Single changes to a minibinder for a putative esterase

The target was a putative esterase from Nocardioidaceae.

Target sequence: MPLTTEATTVETDRVVFRLTDTDPGMQSVRLWSEVPVAQREFERTDDGWLLEIPHPGAHRVEYLFELSDGLDTVLVTDPTNPLLVEGVFGDHSWLPMPGYAEPAWLDAPRVEGRATPVAFDTADGSVTGELWAPADTWRGTPLPLLISHDGTQMARYGRLTDFIAAAIAGHELPPLRLLLLDPGPDRNARYAANARYAKALVEDIIPAVNDQVTTLGTPVLMGQSLGALAALHAARRHPGTFAGLFLQSGSFFTPEFDPQERGYSRWAEVTGFTSTLYTSPAPERIPSMFVCGTQEENLANNVALAAHLAEIGGDIGWGDVPDGHTWTTWRDLLDPHLTRLLQEAWP

Starting binder sequence: DDDEEDEEDFELFLILVRRLARALRFLSRNGSSSFDSEELIDEIIEFFRRRLEFLFEKNPEFRDIFVDVFRRIFGFDLDDEFVDKLLELIR

All the structures and effects described here came from computed predictions, and none was measured.

The first design changed the binder's F to L at position 48, and the verdict was a loss in predicted binding. F48, in the second helix, had rested against the target's F257, whereas leucine made no lasting contact. The binder's L20 and A23 picked up contacts, but its R19 lost a hydrogen bond to target T254 and its R25 lost a salt bridge to target E311. The smaller side chain probably could not reach F257 as the aromatic ring had. The starting binder remained the best design so far.

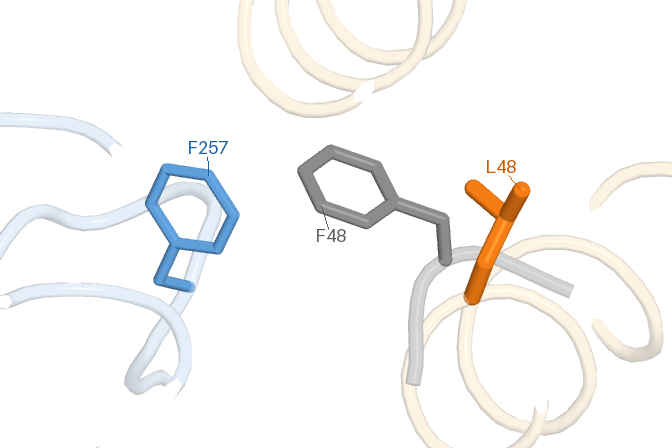
F to L at position 48 beside target F257, with the old side chain in gray, the new one in orange and the target in blue. These views use one predicted model apiece and draw its polar contacts as dashes; some don't hold up in repeat predictions, and the text doesn't count them.

Taken alone, D to H at position 36 was predicted to leave the binder holding about as tightly as the best design so far. Neither side chain at this loop position kept in touch with the target, which probably explains why removing the negative charge mattered little. The change was not kept.

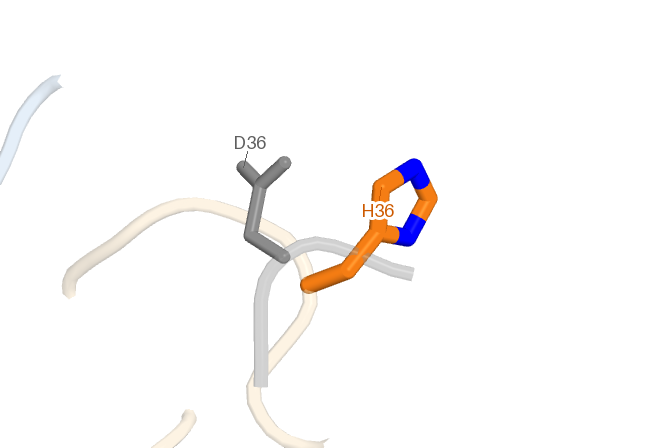
D to H at position 36, with no target residue near enough to be drawn.

Changing N to H at position 59 yielded a binder expected to grip just about as firmly, and it too was set aside. This loop residue made no stable contact with the target in either form. Elsewhere, the binder's I44 lost touch with target A300, at no evident cost.

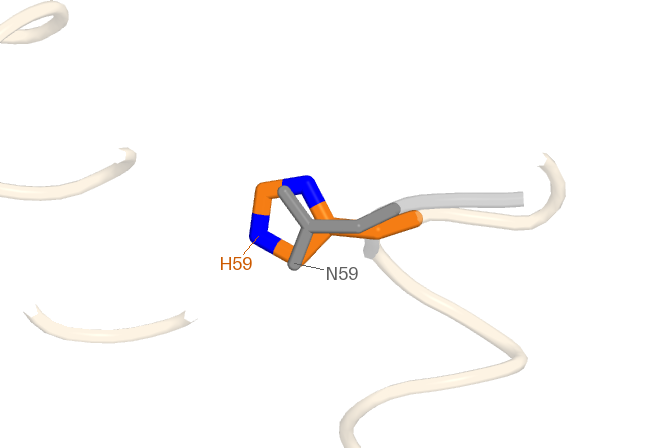
N to H at position 59, with no target residue in range.

In the next design, I to L at position 44 kept predicted binding steady. Isoleucine, in the second helix, had lain against the target's hydrophobic L299, A300 and V303. Leucine retained A300 and V303 but let go of L299. The two side chains match in size and differ in branching, so this patch seemed to tolerate some variation in hydrophobic shape. Isoleucine stayed.

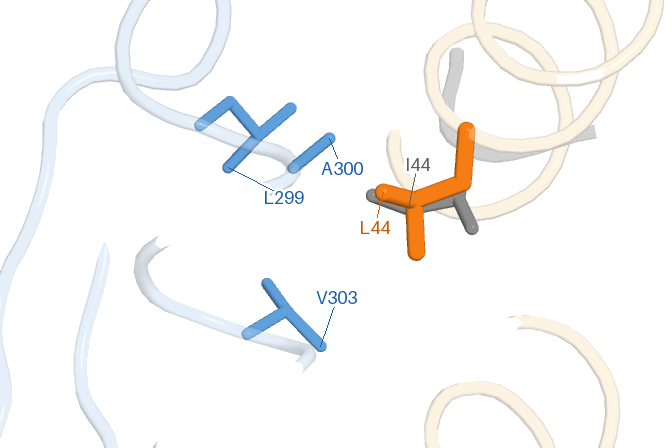
I to L at position 44, with target L299, A300 and V303.

For I to Q at position 15, the computed verdict was a loss, and the change was dropped. Both side chains sat against target E256 from the first helix, and the binder's S32 and S33 even gained hydrogen bonds to target D320. The contacts therefore did not explain the result. One possibility is that isoleucine covered the nonpolar stem of the glutamate better than polar glutamine did.

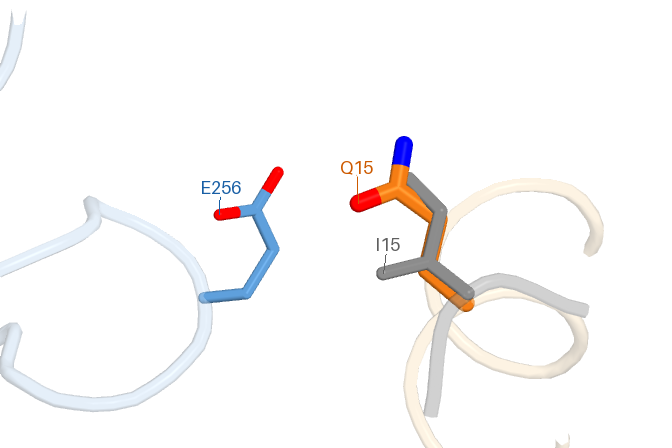
I to Q at position 15, next to target E256.

On its own, R to E at position 19 gave a design predicted to bind far less tightly than the best so far. From the first helix, arginine had formed a hydrogen bond to target T254 and a salt bridge with E256, while lying against F257, Y278 and A304. Glutamate retained only the contact with F257. The binder's L16 and I44 also lost contacts, and a new salt bridge from its R22 to target E311 did not compensate. The likely reason was that a shorter, negative side chain could not span this site and brought a like charge near E256. Arginine was retained.

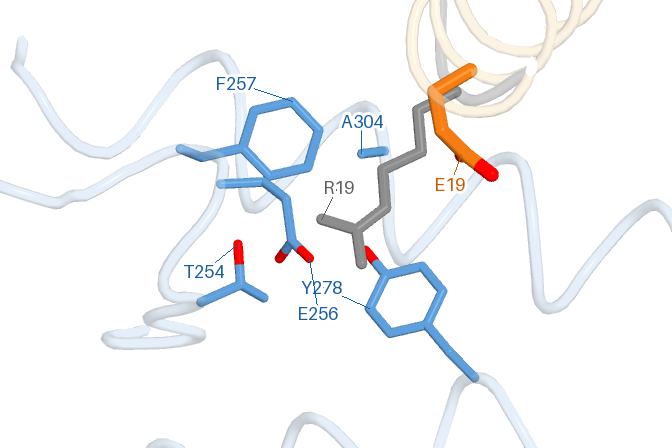
R to E at position 19, among target T254, E256, F257, Y278 and A304.

Changing R to L at position 22 produced a binder modelled to grip more firmly. Arginine, in the first helix, had only grazed the target's A307, H308 and E311, whereas leucine settled against E311. Arginine might look the natural partner for a glutamate, but it had formed no steady salt bridge in the starting binder. A compact, helix-friendly side chain against the glutamate's carbon atoms probably served better than a flexible charged one. This became the best design so far, and later designs carried L22.

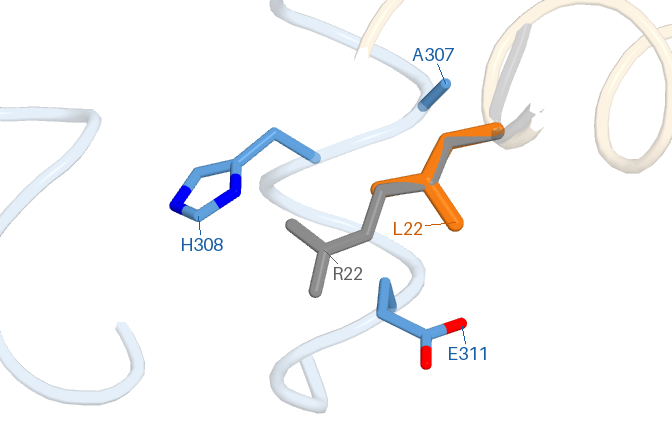
R to L at position 22, with target A307, H308 and E311.

Next, L to V at position 40 held predicted binding about level. Valine, in the second helix, preserved leucine's contacts with target T294 and L299 and added one with D320, while the binder's E43 came to rest on L299. The site appeared to accept a smaller hydrophobic residue, but the added contacts brought no clear benefit, and leucine stayed.

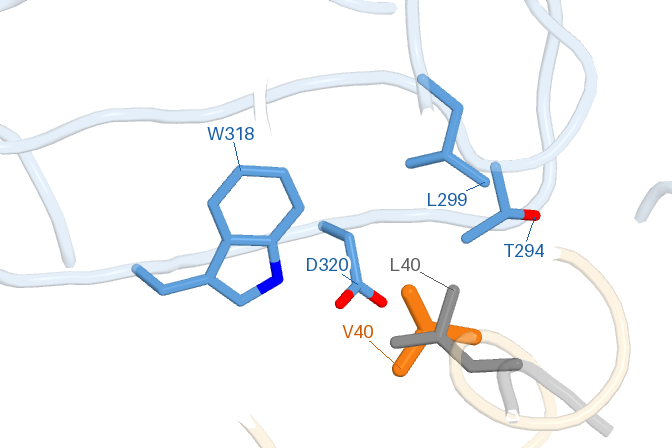
L to V at position 40, with target T294, L299, W318 and D320.

The verdict on D to E at position 2 was neutral for predicted binding. This change preserved the charge at the start of the first helix, where neither residue engaged the target. A hydrogen bond appeared between the binder's S34 and the backbone of target D320 without an apparent benefit, and the change was not carried forward.

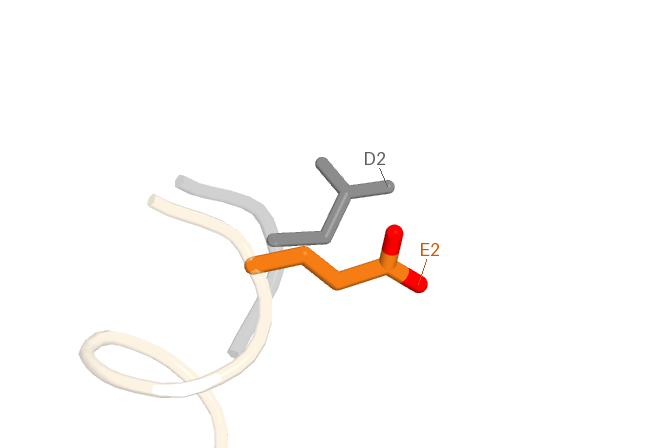
D to E at position 2, with no target residue close enough to show.

By itself, E to D at position 57 was expected to leave binding about as tight as in the best design so far. Both acidic residues, in the second helix, lacked a steady partner on the target, so the shorter chain presumably had little to lose. The binder's S33 gained a hydrogen bond to target H337, but the change was left behind.

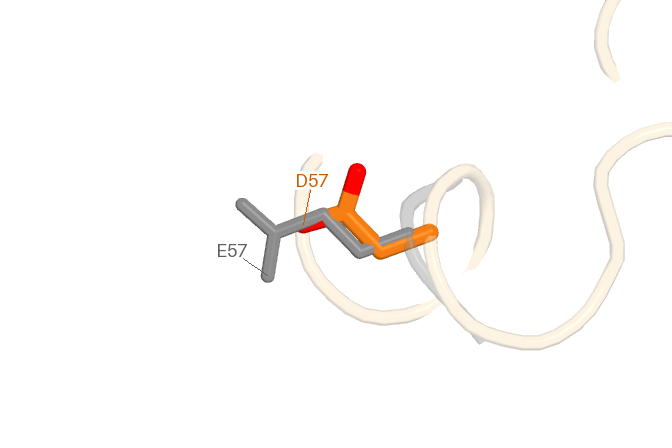
E to D at position 57, with no target residue nearby to draw.

Changing R to Y at position 25 yielded a binder predicted to grip far less firmly, and it was discarded. Arginine had reached from the first helix to form a salt bridge with target E311, while tyrosine found no lasting contact. The binder's R19 also lost some packing against target E256 and A304. Unlike position 22, this position had supplied a working charge pair, and losing it probably accounted for much of the drop.

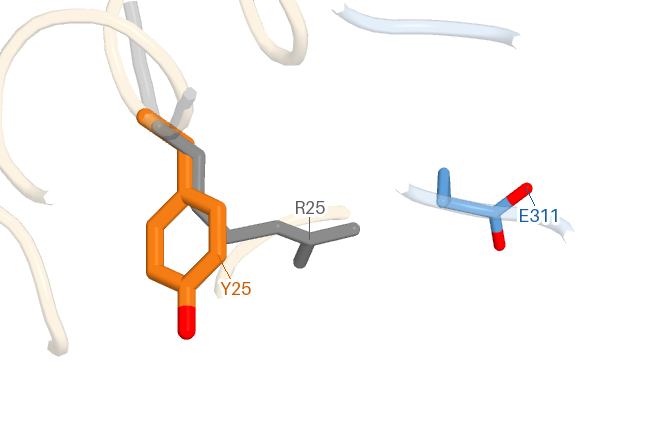
R to Y at position 25, beside target E311.

In another design, F to Q at position 47 raised predicted binding. Phenylalanine, in the second helix, had lain against target F257 and A300. Glutamine gave up F257, stayed against A300 and formed hydrogen bonds to the backbone of E296 and A300. Its amide can both donate and accept hydrogen bonds, so it plausibly satisfied backbone groups that a ring could only cover.

The surrounding contacts shifted too. The binder's A23, E43 and F48 gained packing on target V303, L299 and A300, respectively, while R19 lost some packing on E256 and F257, and E43 lost its hydrogen bond to target Q295. With Q47 added to L22, this became the best design so far.

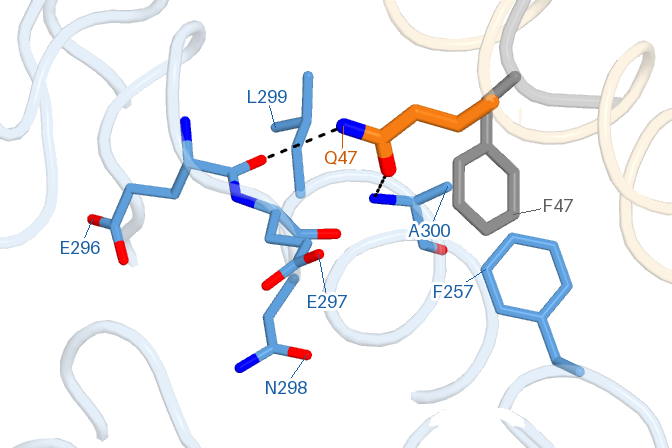
F to Q at position 47, with target F257, E296, E297, N298, L299 and A300.

For E to L at position 43, the predicted verdict was neutral. Glutamate, in the second helix, had rested on target L299, and leucine rested on T294 instead. New contacts elsewhere, including a salt bridge from the binder's R50 to target E297, brought no net gain. The position seemed to accept either a charged or a hydrophobic residue, and glutamate stayed.

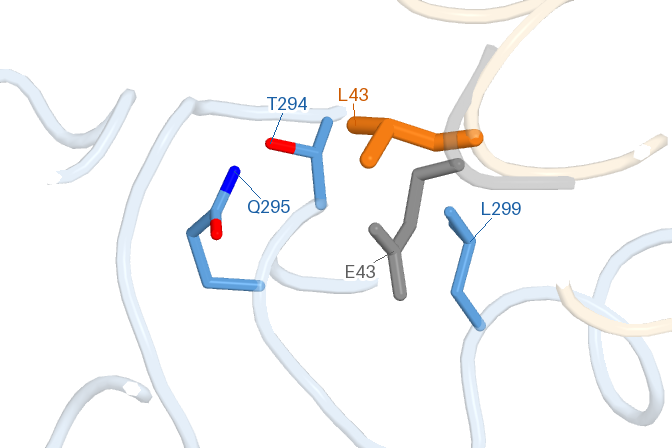
E to L at position 43, with target T294, Q295 and L299.

Taken alone, L to P at position 22 was predicted to bind far less tightly than the best design so far. Proline still touched target E311, and the binder's S32, S33 and S34 gained hydrogen bonds to the target, so the contacts offered no explanation. Proline lacks the backbone hydrogen that helical bonding needs, and it probably strained the first helix in a way that arginine and leucine had not. Leucine was retained.

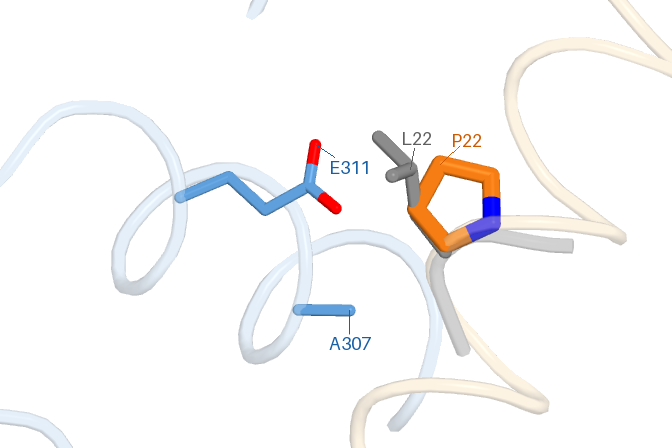
L to P at position 22, with target A307 and E311.

The best design overall thus combined R to L at position 22 with F to Q at position 47. It was predicted to bind far better than the starting binder, and its interface was modelled with confidence.

Final binder sequence: DDDEEDEEDFELFLILVRRLALALRFLSRNGSSSFDSEELIDEIIEQFRRRLEFLFEKNPEFRDIFVDVFRRIFGFDLDDEFVDKLLELIR

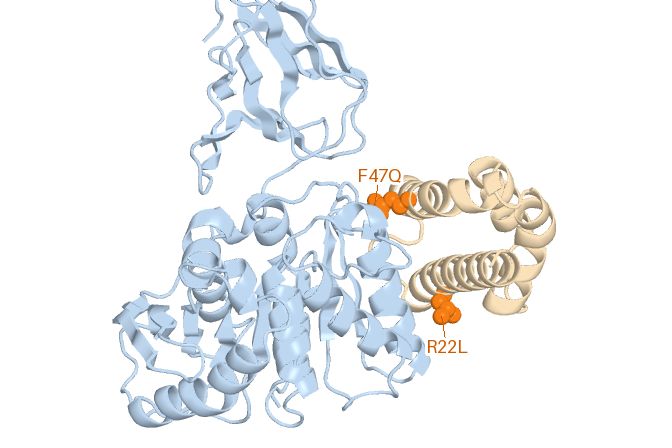
The whole final complex, with the target in pale blue, the binder in pale orange and the side chains changed from the start as orange spheres.

For this target, the predictions favored a first helix with arginine at position 19, facing target T254 and E256, and arginine at position 25, paired with target E311. They also favored the hydrophobic I15 against target E256 and L22 against E311. The binder's F26 and L27 lay on the surface around target V303, A307 and W318, and L12 and L16 lay on E256 and F257, although none of these was varied.

In the second helix, the predictions favored phenylalanine at position 48 against target F257, glutamine at position 47 for the backbone of target E296 and A300, and hydrophobic residues at positions 40 and 44 near target L299. The changes tried at positions 2, 36, 43, 57 and 59 made little difference. The predictions argued against reversing the charge at 19, giving up the salt bridge at 25, putting glutamine at 15, shrinking the ring at 48 to leucine, or placing proline in the helix at 22.